Shaping a minibinder against a DUF1488 protein

The site on this target, a DUF1488 domain-containing protein from Sphingomonadales, posed a mixed chemical problem. Its strands and loops offered leucines, prolines and aromatic rings, interspersed with glycines and acidic residues. A binder had to cover nonpolar surface without stranding polar groups away from water.

Target sequence: MGNYHWVSERDSVGFLGTTDLGEVPFLITADALCEMLNAELDGIDPETALETFVEFETDIHRIAHREFVKRLGGEPPILITSADLE

Starting binder, 94 residues: HNERALAGLTAPERAFERALEPARFPARVFSQAFGLVELYERGKIGIKRLIREVRRVLERNRIERKLGRNMMRLAMPELSERELERLVDALYNN

Predicted structure:
Amino acid sequence: MGNYHWVSERDSVGFLGTTDLGEVPFLITADALCEMLNAELDGIDPETALETFVEFETDIHRIAHREFVKRLGGEPPILITSADLE
Amino acid sequence: HNERALAGLTAPERAFERALEPARFPARVFSQAFGLVELYERGKIGIKRLIREVRRVLERNRIERKLGRNMMRLAMPELSERELERLVDALYNN
């Protein structure tokens, strides 16, 4: 549950998703997290990004698993952007 | 070798970094197996050839039975548990 962290080089939260092929590293961008908040913001700082990650963690893991399967296990870390939110 | 590079990281950061390389290997093997399943589902190869070629991929990469079962479950999600077990038996029991 606490396996996530801010990745400044990618403006993203890094986390591990559990899949049938093992644990897979993912990134979700701050912009994607901002969109999940559905807020009129120009961006969010790292602290807010981490809080948002926790708030939507179940949804984020669902999206991560979907993208993992869609990309046939792709090259880790698997990047989740605003475009990958439905 | 990478233990010293990891020493300054938090526990979540270490777990993330340690997961990168192990995740690459299963992803590449899965991609190979999925390609063969796709050919089978399109009718390009038959079941006997599918089993032979997937077995070769799994053996070449030394994929343990549990991981191999999980790969085939992802590649062929429509199989019942019984069908999956029969397939996995054919792949791992020569």
């Amino acid at each position: 549950m606490g396996n996530y962290h801010w990745v400044s080089e990618r403006d993203s939260v890094g986390f591990l998703g559990t899949t049938d092929l093992g644990e897979v590293p993912f990134l979700i961008t701050a912009d994607a997290l901002c969109e999940m908040l559905n807020a009129e913001l120009d961006g969010i700082d790292p602290e807010t990004a981490l809080e948002t990650f926790v708030e939507f963690e179940t949804d984020i893991h669902r999206i991560a698993h979907r993208e993992f399967v869609k990309r046939l296990g792709g090259e880790p870390p698997i990047l989740i952007t605003s475009a990958d939110l439905e | 070798h990478n233990e010293r590079a990891l020493a300054g990281l938090t526990a979540p950061e270490r777990a993330f970094e340690r997961a990168l390389e192990p995740a690459r290997f299963p992803a590449r093997v899965f991609s190979q197996a999925f390609g063969l399943v796709e050919l089978y589902e399109r009718g390009k190869i038959g079941i006997k050839r599918l089993i032979r070629e997937v077995r070769r991929v799994l053996e070449r990469n030394r994929i343990e039975r549990k991981l191999g079962r999980n790969m085939m479950r992802l590649a062929m999600p429509e199989l019942s548990e019984r069908e999956l077990e029969r397939l996995v038996d054919a792949l791992y029991n020569n």

All structures and binding effects described here were computed, not measured. Each step made one or two swaps in the current lead, the best binder up to that point. Swaps always name binder residues.

Step 1. A19L+R24P altered two positions in helix 2: A19 lay against target P25, while R24 touched target P76 and formed a salt bridge with target E75. The modelled interaction became far weaker, and no reliable pose emerged. Proline removes the charge and may have distorted the helix, but crowding by leucine could also have contributed.

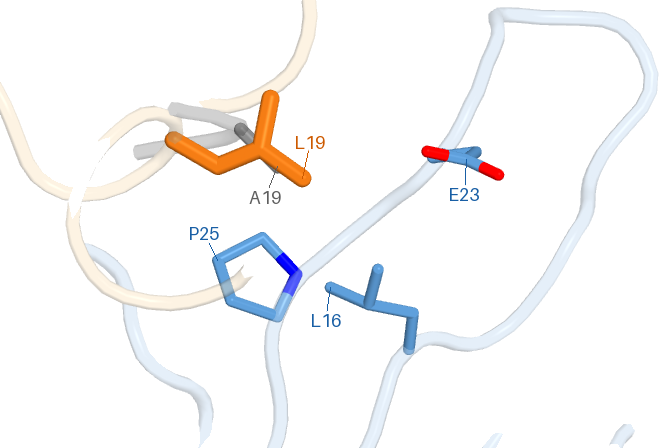
A19L beside target L16, E23 and P25, with the old side chain gray, the new one orange and target residues blue. The close-ups each come from a single predicted structure, whose polar contacts are dashed; some don't hold up in repeat predictions, and the text doesn't count them.

Step 2. In A15E+F16Y, the alanine had grazed target N3 and L16, and the phenylalanine had covered target H5, G14, F15, P25, F26, L27 and P77. Predicted binding stayed about level, so neither swap was kept. Glutamate hydrogen-bonded to target N3 and tyrosine to the backbone of target F26, perhaps only repaying the cost of displacing water.

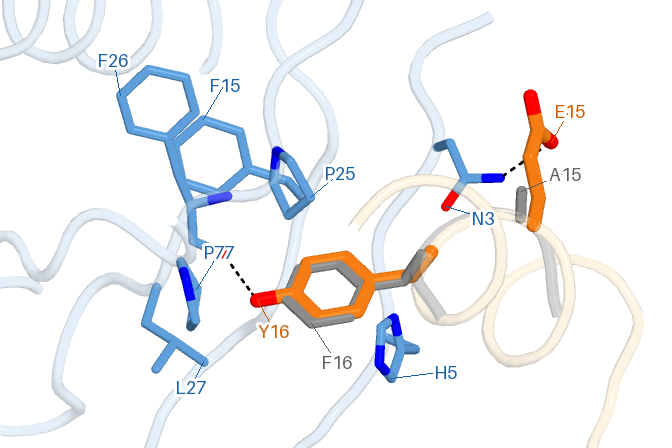
A15E+F16Y with target residues including N3, H5, F15 and F26.

Step 3. A11T+F30G replaced an alanine without steady target contact and a helix 2 ring resting on target L21 and L72. The modelled interaction weakened sharply, leaving no trustworthy pose. Glycine offers no side chain and destabilizes helices, making it the likelier cause, though it was not tested alone.

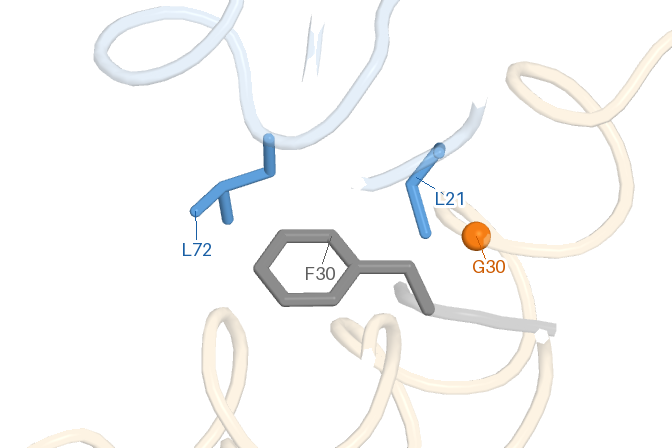
F30G beside target L21 and L72.

Step 4. A27F enlarged a helix 2 residue that had touched only target G73. The modelled interaction got stronger, and this became the current lead. The ring reached target L21, V24, F68, G74, P76 and I78. It apparently filled a hydrophobic hollow beyond a methyl group's reach, outweighing a few contacts lost elsewhere.

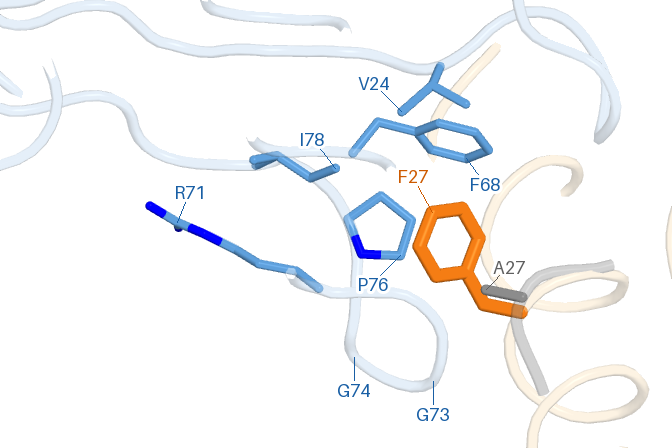
A27F among target residues including V24, F68, P76 and I78.

Step 5. F16M+I45M changed the ring lying across the target strands around H5, F15 and F26, plus a loop residue with no steady partner. Predicted binding fell steeply, and the binder could not be placed confidently. Flexible methionine was probably a poor substitute for a flat ring, although I45M could have disturbed the fold.

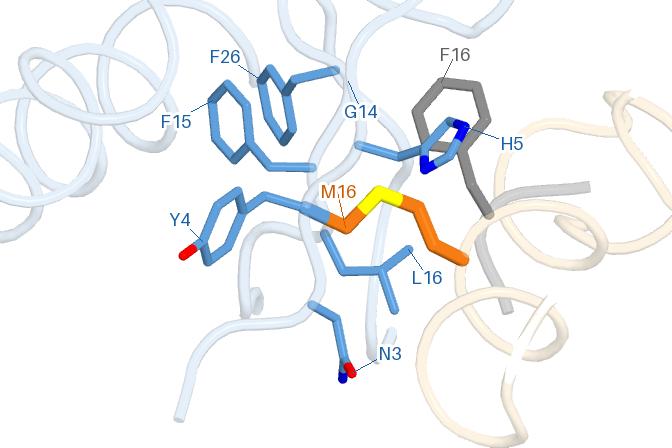
F16M with target residues including H5, G14, F15 and F26.

Step 6. F16Y+Q32E added a hydroxyl to that same ring and charged a helix 2 position lacking steady contact. A stronger modelled interaction made this the current lead. Tyrosine kept most of the packing, exchanged target L27 for L16, and hydrogen-bonded to the target F26 backbone. That bond may have helped, but F16Y had brought no gain alongside A15E in step 2, so the credit remained uncertain.

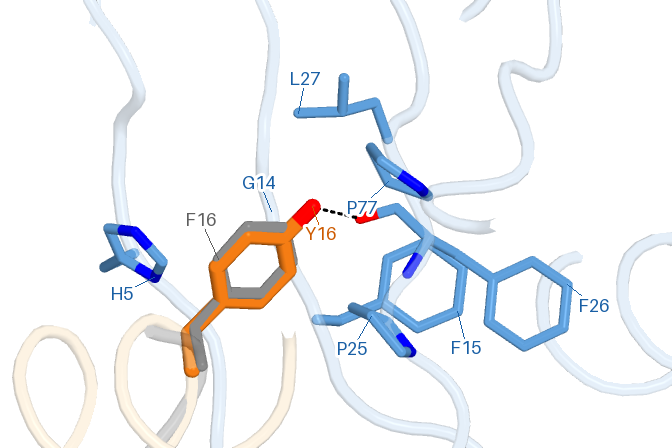
F16Y with target residues including H5, F15, P25 and F26.

Step 7. F27A removed the ring then touching target V24, L21, F68 and P76. The modelled interaction became much weaker. Alanine touched only target E75, and contacts gained by binder A19, L20 and F30 did not compensate, supporting the idea that the hollow needed filling.

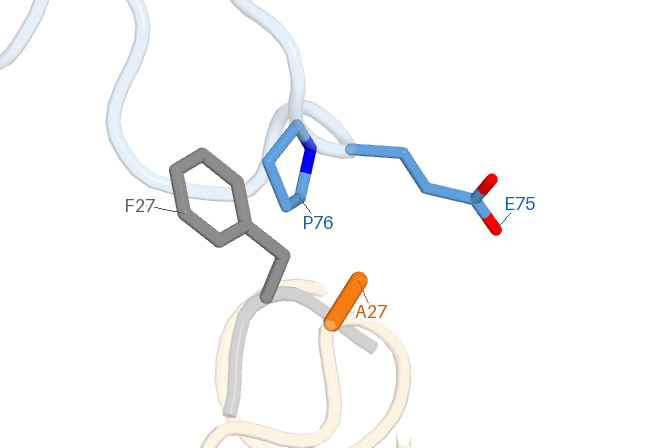
F27A near target E75 and P76, with the old binder laid onto the new pose.

Step 8. P12N+E13Q changed residues early in helix 2 that rested on target N3 and H5, respectively. Predicted binding hardly moved, and the current lead stood. Asparagine hydrogen-bonded to target N3 and the target Y4 backbone, while glutamine stayed against H5. Water may have satisfied these groups about equally well.

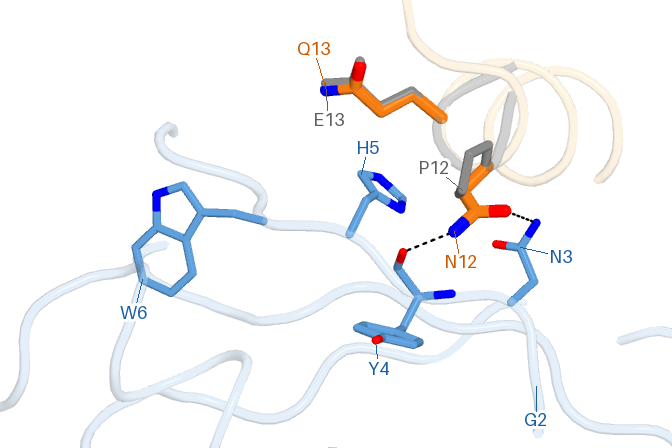
P12N+E13Q beside target G2 through W6.

Step 9. P22R replaced a helix 2 proline that had no steady target contact. The modelled interaction strengthened, and the swap was kept. Arginine found no steady partner either, but binder L20, F30 and F34 picked up target P76, L21 and L72, respectively, while other contacts lapsed. Removing proline may have let the helix settle differently; the contacts alone gave no clear explanation.

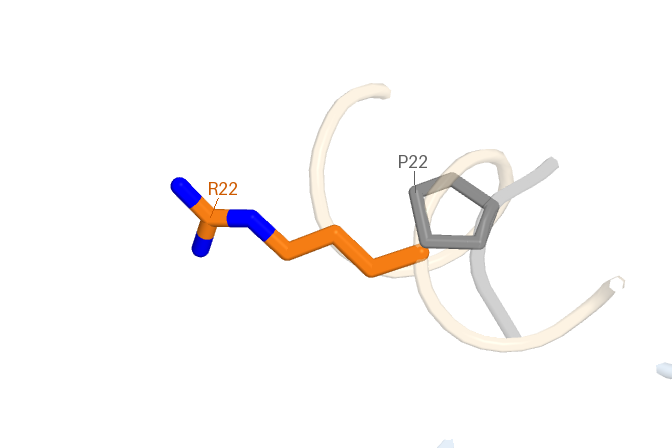
P22R, with no target residue close enough to draw.

Step 10. R4K exchanged one positive side chain for another in helix 1, off the interface. The modelled interaction was essentially unchanged, and the swap was dropped. Lysine likewise made no steady contact.

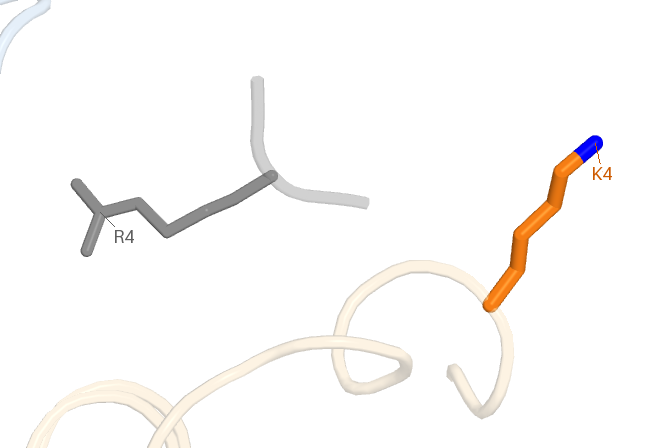
R4K, with the old binder laid onto the new pose and no target residue close enough to draw.

Step 11. H1T+A23Y changed the binder's first residue, which lacked a steady partner, and a helix 2 alanine against target P76. The result was a far weaker modelled interaction. Threonine stayed unengaged, while tyrosine touched target L21, V24 and P76, and binder F27 lost target V24. The new ring plausibly competed with F27 for space.

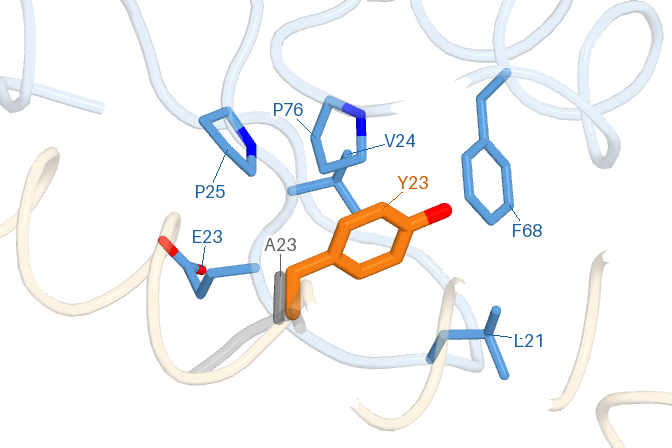
A23Y among target residues including L21, V24 and P76.

Step 12. P26I+S31A replaced helix 2 residues that only brushed target L21 and G73, respectively. The modelled interaction grew stronger, and both swaps entered the current lead. Isoleucine settled against target L21, whose backbone gained a hydrogen bond from binder R22, although binder F30 and M71 lost that leucine. Alanine had no steady contact. Better packing or a more stable helix could explain the gain, and either swap might have contributed.

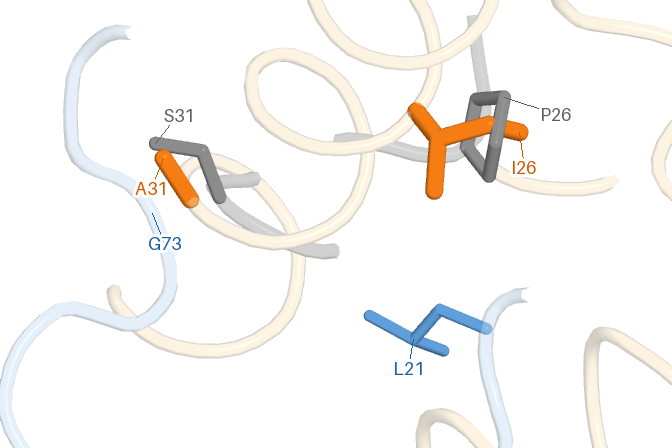
P26I+S31A beside target L21 and G73.

Step 13. Y16V shortened the side chain that spanned the target strands and bonded to the F26 backbone. Predicted binding weakened. Valine retained target H5, F15 and L16 but lost G14, P25, F26 and the hydrogen bond, suggesting that it was too short to bridge this surface.

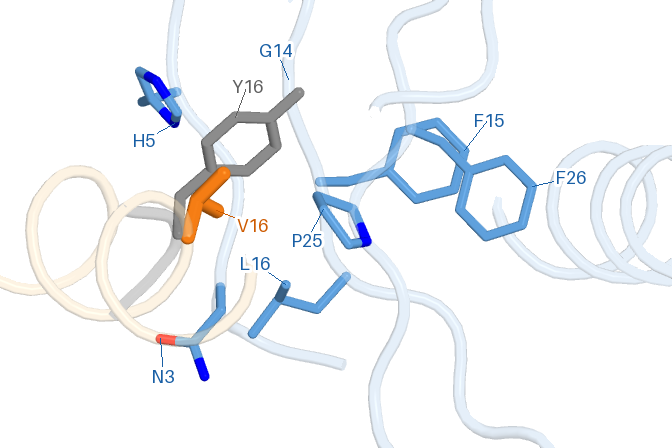
Y16V with target residues including H5, F15, L16 and F26.

Step 14. K48E reversed a charge in helix 3, away from the target. It made little difference to the modelled interaction and was not retained. Glutamate was presumably too distant to matter.

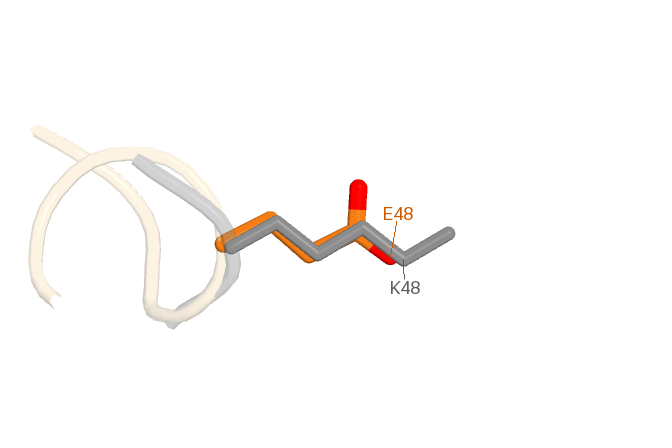
K48E, with no target residue near enough to show.

Step 15. A15D+A33V replaced one alanine that skimmed target L16 and another without steady contact. The modelled interaction held level, leaving the current lead in place. Aspartate hydrogen-bonded to target N3, and valine found no partner. As in step 8, the new bond may merely have replaced one to water.

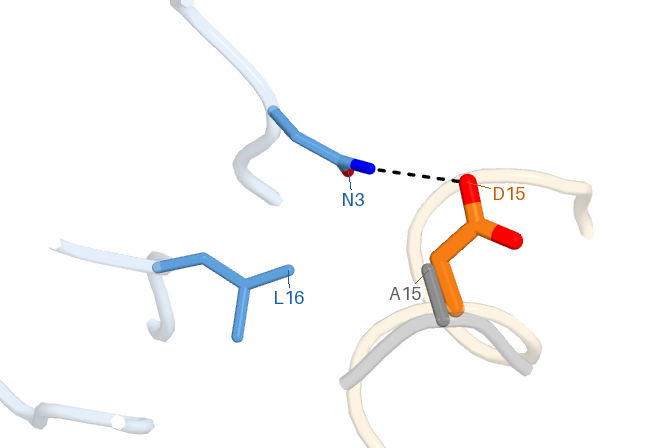
A15D beside target N3 and L16.

Step 16. A15D was then made alone, at the same alanine bordering target L16. Again there was no appreciable change in predicted binding, and nothing was kept. Aspartate only grazed target N3 and L16, suggesting that its earlier hydrogen bond was marginal.

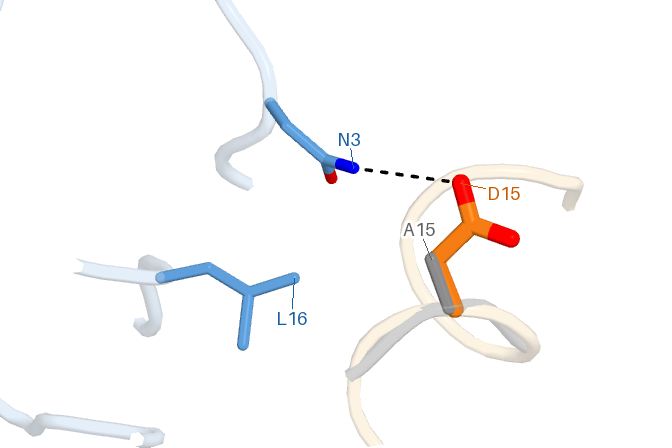
A15D with target N3 and L16.

Step 17. I47E put a charge in place of a helix 3 isoleucine that did not engage the target. With the modelled interaction about the same, the current lead remained. Glutamate also stayed clear of the interface, which likely explained the indifference.

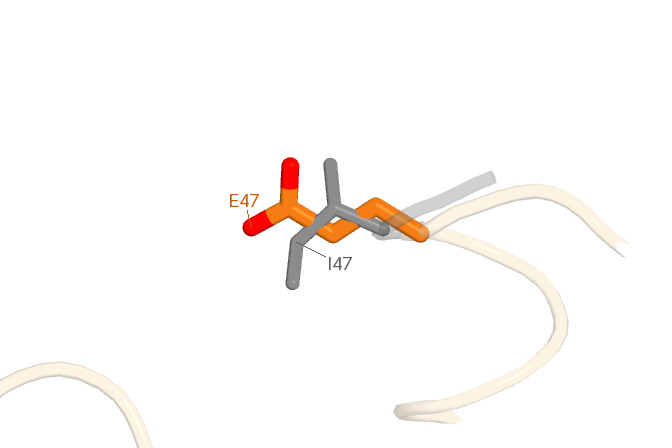
I47E, with no target residue within drawing range.

Step 18. A7E changed a helix 1 alanine that lacked steady target contact. Predicted binding was much as before, and the swap was set aside. The added acid apparently had no target partner within reach.

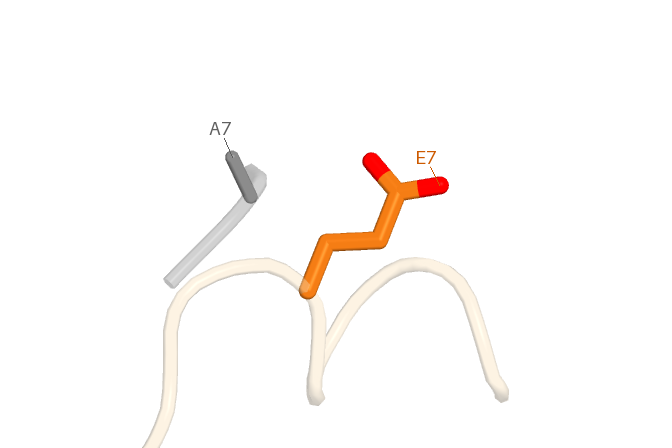
A7E, with no target residue close enough to appear.

Step 19. A15V+Y16L replaced the alanine beside target L16 and the tyrosine stretching from target H5 to F26. The modelled interaction got weaker. Valine touched target N3, and leucine covered target N3, H5, G14, F15 and L16 but missed P25 and F26. The resemblance to step 13 pointed to loss of the tyrosine, though A15V could not be excluded.

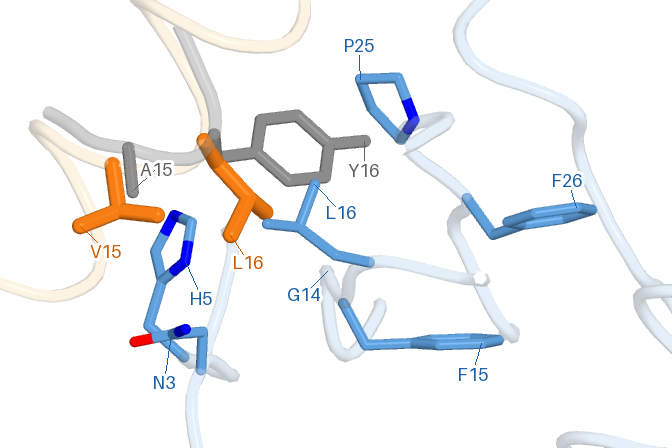
A15V+Y16L with target residues including N3, H5, P25 and F26.

The best design came from step 12 and carried F16Y+P22R+P26I+A27F+S31A+Q32E. Its modelled interaction was far stronger than the starting binder's, and its interface was predicted with confidence.

Final sequence: HNERALAGLTAPERAYERALERARFIFRVFAEAFGLVELYERGKIGIKRLIREVRRVLERNRIERKLGRNMMRLAMPELSERELERLVDALYNN

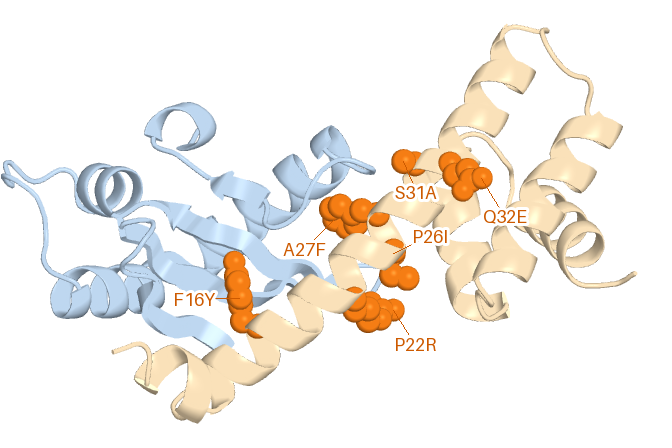
The final complex, with the target pale blue, the binder pale orange and side chains that differ from the start as orange spheres.

The predictions favored two aromatic anchors on binder helix 2. Position 16 did best with a ring across the target strands, either phenylalanine or a tyrosine that also bonded to the target F26 backbone. Position 27 favored phenylalanine against target V24, F68, P76 and I78. Between them, nonpolar binder L20 and small A23 met target P25 and P76. Binder I26, F30, L67 and L74 covered the target L21 and L72 patch, and binder N70 bonded to the target D20 backbone, although L20 and helix 4 were never varied.

The predictions also favored arginine over proline at binder position 22, and isoleucine over proline at 26 when paired with S31A. They disfavored losing either anchor and, on the less certain evidence of paired swaps, a bulky residue at 23, proline at 24 or glycine at 30. Extra hydrogen bonds around target N3 and charge changes in binder helices 1 and 3 offered no clear predicted benefit.